Designing a minibinder for a malonyl-CoA:ACP transacylase

The target is a malonyl-CoA:ACP transacylase (MAT) domain-containing protein from Lactobacillales, possibly one domain of it: MKTVYLLNGQGSQYYHMGKSFYKKNLFFRNTLNNLNNKVKELFNISVLENIMDDSKKINTPFEDLTLSNLGIFFIQYGLFKVLEKEGILPDILVGVSFGECSCAIISKKISLEDGLKTIVTQSEFLKNATNSGYLININKDPEQSILKISNAEFAGKFSPGNYLVFIEKFEKAQEIVDYASFVNKTAVILPVKIPFHSRLIDDLNKEYLKIVKQNCIQYSSSEYEIYSSGRLKTDNNFSDQSFWDMIREPINFEEVISILERNSCRYIELGATNTLANSVRDIISDVSTSEVYELMGVFINTQRVIKNLSKE

The starting binder has 64 residues: MNEKIKKLFEEKDAIPLPVYYQIFDNLTPEQEEFLKDFEEFLKKADKSKSFLDLLDEFRDKRFD

The site is largely made of loops. Hydrophobic binder residues gather around target Val298 and Phe299, while the binder's second helix lies against target Gly11, Thr273 and Thr275. Its fourth helix brings acidic side chains to target Lys23 and Lys24. All structures and binding effects here are computed rather than measured. Each candidate is compared with the working design, the best one so far.

Suppose p.Ala14Arg and p.Phe34Asn are introduced into the binder. What happens to its binding? It is predicted to weaken. Binder Ala14 only grazes target Ile58, while binder Phe34, in the third helix, rests against target Phe299. Losing that aromatic contact is a plausible cause, but the candidate cannot be placed reliably on the target, and either replacement may be responsible.

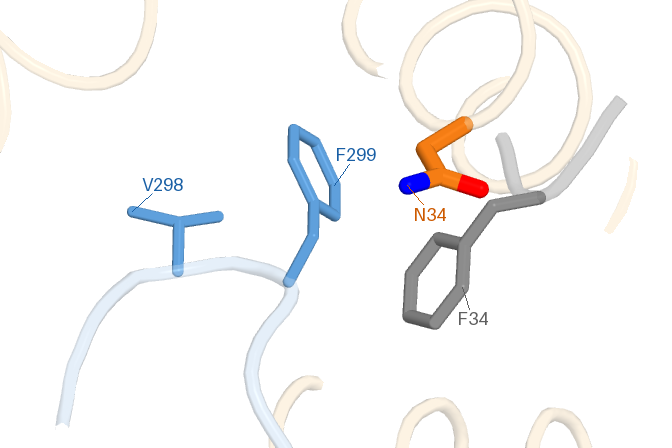
Binder p.Phe34Asn beside target Val298 and Phe299, with the old side chain gray, the new one orange and target residues blue. Here and below, any dashes link polar atoms that lie close in one sampled model; the discussion ignores those that don't recur across predictions.

Is binding worse or better with p.Val19Leu and p.Phe63Glu? Better, by prediction, and both enter the working design. In the second helix, binder Leu19 keeps valine's contact with target Thr273 and trades target Thr275 for Tyr14. Near the binder's tail, Phe63 lies against target Asn301 and Arg304, whereas Glu63 hardly reaches the arginine. Leucine's longer reach or glutamate's charge near a basic residue might help, but their effects are not separated.

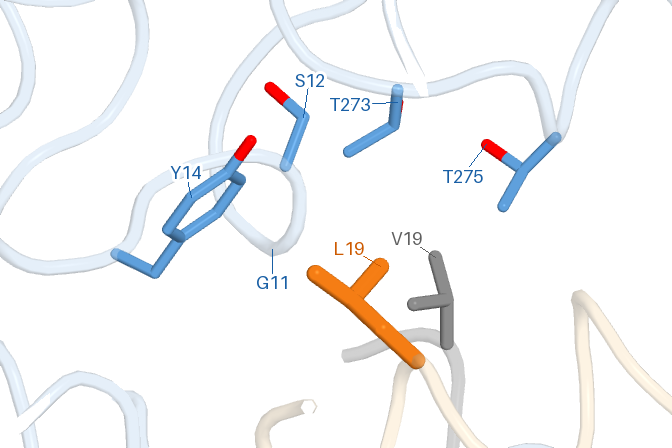
Binder p.Val19Leu with target Tyr14, Thr273 and Thr275.

Does p.Asp13Gly cost us anything in binding? No, predicted binding holds, and the working design stays as it is. Binder Asp13, in a loop, forms a salt bridge with target Lys57 and a hydrogen bond with target Asn59. Glycine instead makes backbone hydrogen bonds with target Ile58 and Asn59, which may offset the lost side chain.

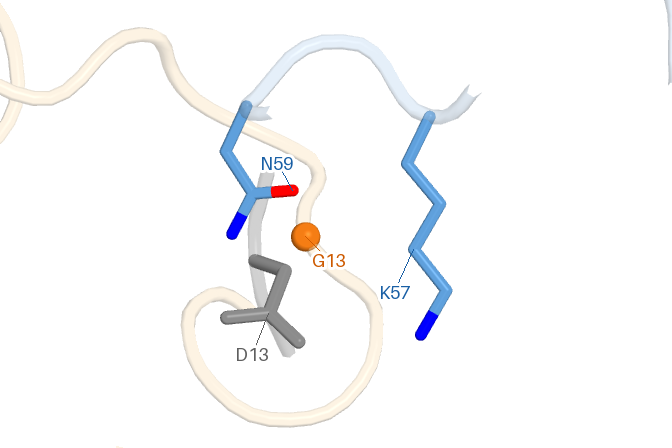
Binder p.Asp13Gly with target Lys57 and Asn59.

Suppose the binder takes p.Thr28Ala and p.Asp60Asn. What follows? Binding is expected to weaken greatly. Binder position 28 loses a marginal contact with target Arg281. In the fourth helix, binder Asp60 has a salt bridge to target Lys24 and a hydrogen bond to target Asn301; neutral asparagine offers only a hydrogen bond to the lysine. The binder also shifts on the target. The lost charge is the likelier cause, though it is not tested alone.

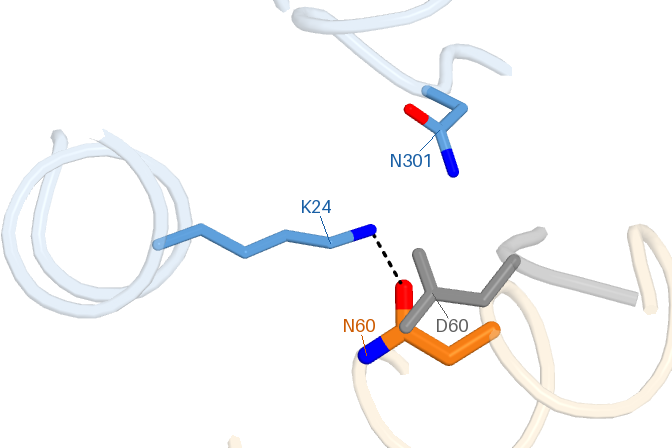
Binder p.Asp60Asn with target Lys24 and Asn301.

Is binding worse or better with p.Leu19Glu? Neither; the prediction is about the same, so leucine stays. Binder Glu19 lies against target Thr275 in place of Tyr14 and Thr273. Nearby, binder Leu17 gains contacts while binder Tyr21 loses some, suggesting that this helix can adjust to a charged residue here.

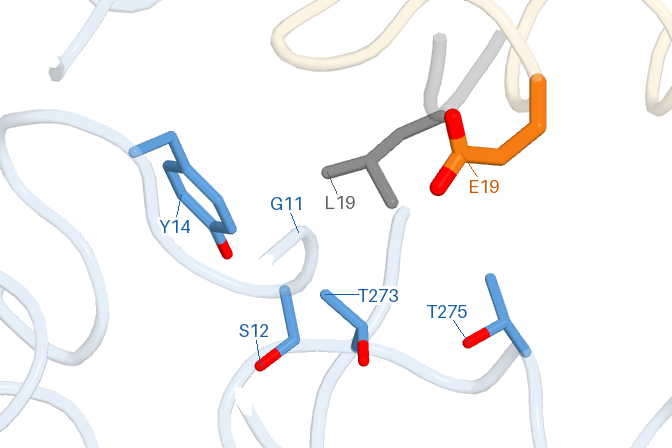
Binder p.Leu19Glu with target Tyr14, Thr273 and Thr275.

Do p.Ala14Ile and p.Gln31Ile cost us anything? Yes, the predicted loss of binding is large. Binder position 14 still only brushes target Ile58, and binder position 31, in the third helix, still meets target Phe299, so these contacts do not explain the result. Elsewhere, binder Leu27 loses target Phe299 and binder Phe34 loses target Val298, which may signal disturbed packing around that loop.

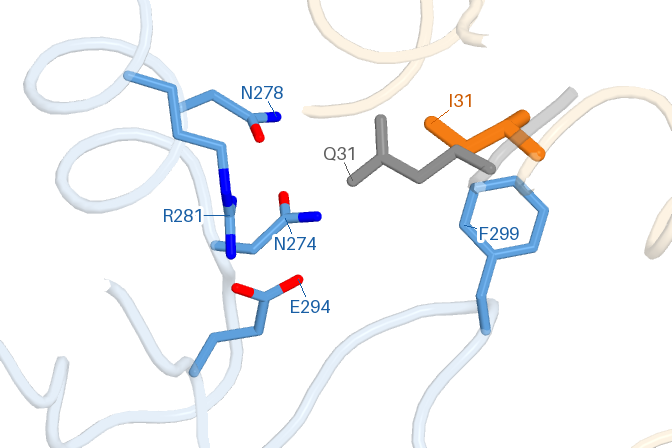
Binder p.Gln31Ile with target Asn278, Arg281 and Phe299.

Suppose p.Pro18Gln is introduced. How does binding respond? It is predicted to improve, and the replacement is carried forward. Binder Pro18, early in the second helix, touches target Val188 and Pro191. Glutamine keeps the latter contact and adds hydrogen bonds to the backbone of target Gly11 and Gln13. Its amide can engage a loop's exposed backbone as proline's ring cannot, which probably explains the gain.

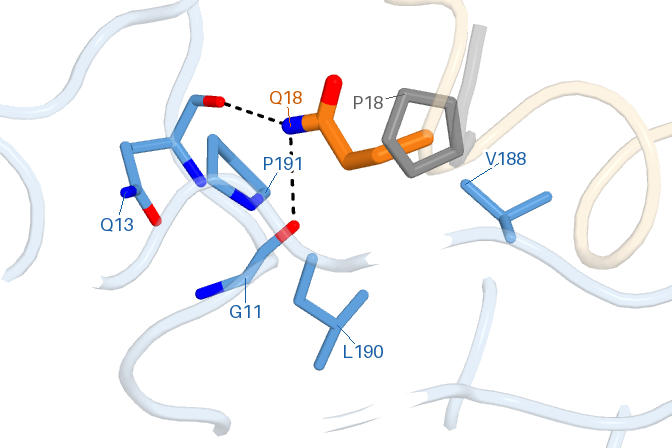
Binder p.Pro18Gln with target Gly11, Gln13 and Pro191.

Is binding worse or better with p.Ile15Gln and p.Arg59Ala? Far worse, as computed. Binder Ile15 sits loosely near target Ile58, Asn59 and Val298. Binder Arg59, in the fourth helix, donates hydrogen bonds to the backbone of target Gly297 and Val298, which alanine's methyl group cannot do. That may remove an anchor, but with no reliable bound arrangement for this candidate, neither replacement can be singled out.

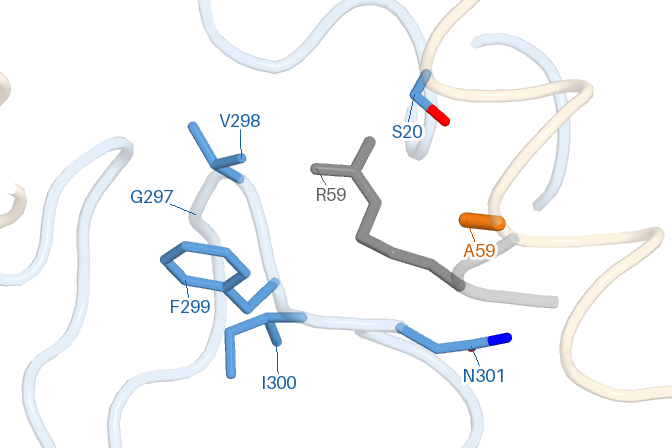
Binder p.Arg59Ala with target Gly297, Val298 and Ile300.

Is there a cost to p.Gln31Lys and p.Asp64Ala? Yes, modelled binding falls sharply. Binder Lys31 touches target Phe299 as glutamine does. At the binder's end, alanine gives up Asp64's salt bridge to target Arg304 and its hydrogen bond to target Asn308. Losing that pairing could hurt, as could placing a positive charge near target Arg281.

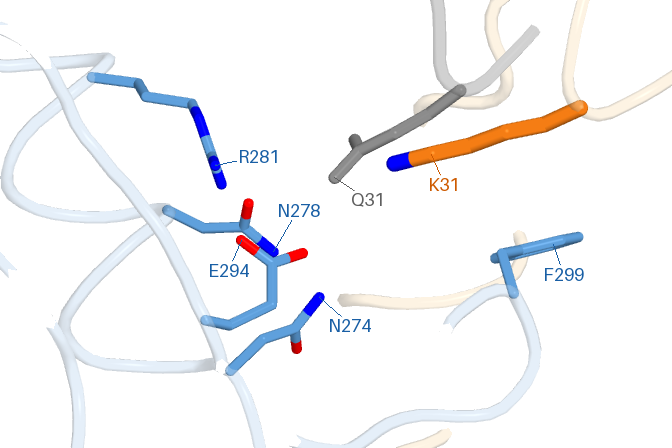
Binder p.Gln31Lys with target Arg281, Glu294 and Phe299.

Suppose p.Asp13Gly and p.Ile15Val are made together. What happens to binding? It is expected to improve, and both join the working design. Binder Gly13 gives up aspartate's contacts with target Lys57 and Asn59 for a light touch on target Ile58 and Asn59, and binder Val15 is as peripheral as isoleucine. The contacts do not explain the gain. Glycine alone makes little difference in an earlier working design, so valine or the combination may help the loop settle.

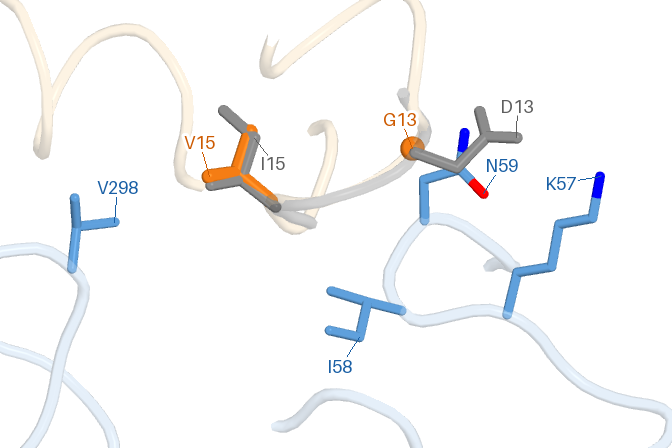
Binder p.Asp13Gly and p.Ile15Val with target Lys57, Ile58, Asn59 and Val298.

Is binding worse or better with p.Gln22Leu and p.Ile23Leu? Worse, by prediction. Binder Gln22, in the second helix, hydrogen-bonds to target Asn137 and, through its backbone, to target Asn278. Leucine loses these bonds and leans on target Asn139. Binder Leu23 keeps target Phe299 and adds Val298, so the lost polar contacts seem the more likely cause.

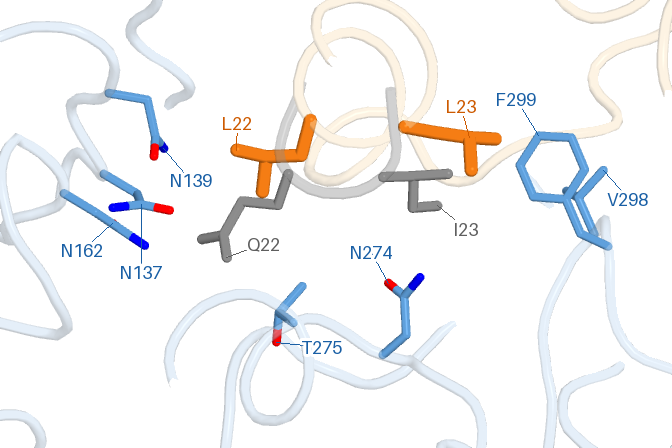
Binder p.Gln22Leu and p.Ile23Leu with target Asn137, Asn139, Val298 and Phe299.

Do p.Leu19Gln and p.Gln31Thr cost any binding? Yes, a great deal is predicted to be lost. Binder Gln19 leaves target Ser12, keeps Thr273, and gains Thr275 and a hydrogen bond to Asn274. Binder Thr31 still touches target Phe299, but binder Phe9, Leu17 and Gln18 lose contacts. Since position 19 tolerates glutamate earlier, suspicion leans toward threonine, whose branched side chain suits helices poorly, though this remains an inference.

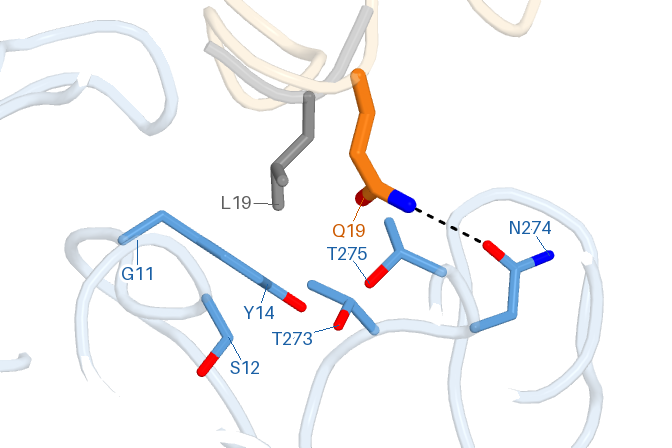
Binder p.Leu19Gln with target Ser12, Thr273, Asn274 and Thr275.

Suppose the binder receives p.Gln22His and p.Gln31Phe. What becomes of its binding? It is predicted to weaken. Binder His22 stays against target Thr275 but lacks glutamine's hydrogen bonds to target Asn137 and Asn278. Binder Phe31 retains contact with target Phe299. The missing bonds or crowding by the new rings could be responsible.

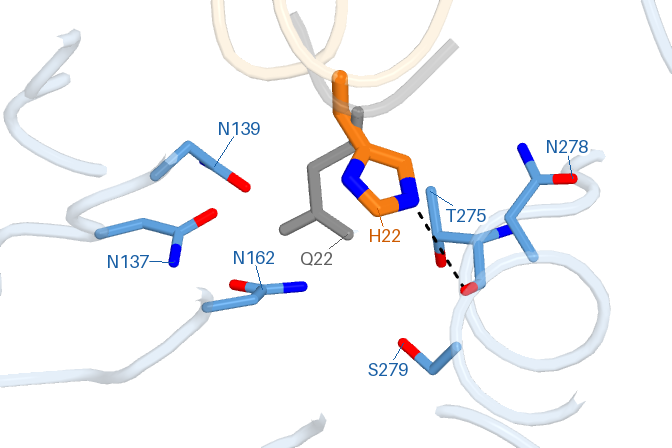
Binder p.Gln22His with target Asn137, Thr275 and Asn278.

Is binding worse or better with p.Leu19Phe and p.Asp64Glu? Neither; computed binding is about unchanged, and the pair is not kept. Binder Phe19 adds target Thr275 to leucine's contacts with target Ser12 and Thr273. Binder Glu64 keeps its charge but loses the salt bridge to target Arg304. The effects may cancel, or both may be small.

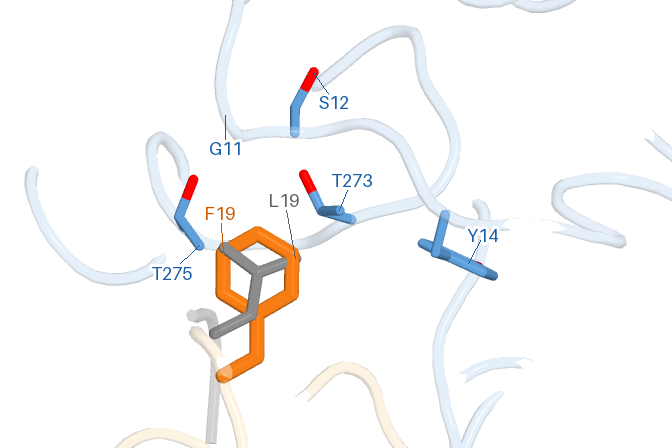
Binder p.Leu19Phe with target Ser12, Thr273 and Thr275.

The best design carries p.Asp13Gly, p.Ile15Val, p.Pro18Gln, p.Val19Leu and p.Phe63Glu. It is predicted to bind far better than the start, with a confidently modelled interface: MNEKIKKLFEEKGAVPLQLYYQIFDNLTPEQEEFLKDFEEFLKKADKSKSFLDLLDEFRDKRED

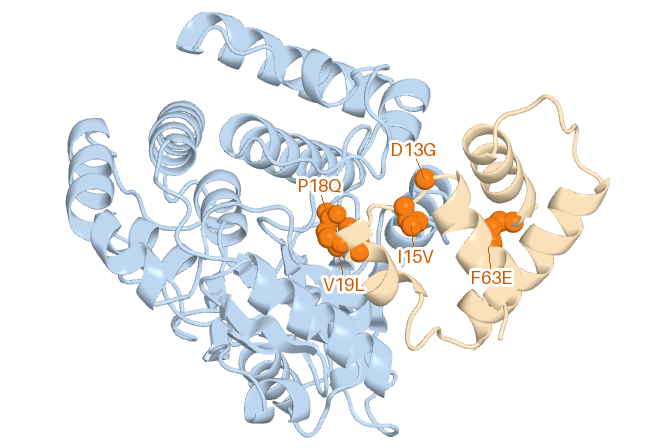
The final complex, with the target pale blue, the binder pale orange and side chains that differ from the start as orange spheres.

The predictions favor a binder that surrounds target Val298 and Phe299 with hydrophobic side chains, here binder Phe9, Ile23, Phe24, Leu27, Phe34 and Leu35. Around that patch they favor well-placed polar groups. The clearest case is binder Gln18, which bonds to the backbone of target Gly11 and Gln13. Paired replacements also support keeping binder Gln22 for target Asn137, binder Arg59 for the backbone of target Gly297 and Val298, binder Asp60 for target Lys24, and an acidic tail near target Arg304.

Binder position 19 appears permissive, with glutamate and phenylalanine candidates faring much like leucine, and the smaller Gly13 and Val15 are favored together. The predictions argue against making binder Phe34 polar, neutralizing the charged anchors or removing the hydrogen-bonding amides. They also favor leaving binder Gln31 alone: every candidate that replaces it fares worse, although each carries a second replacement.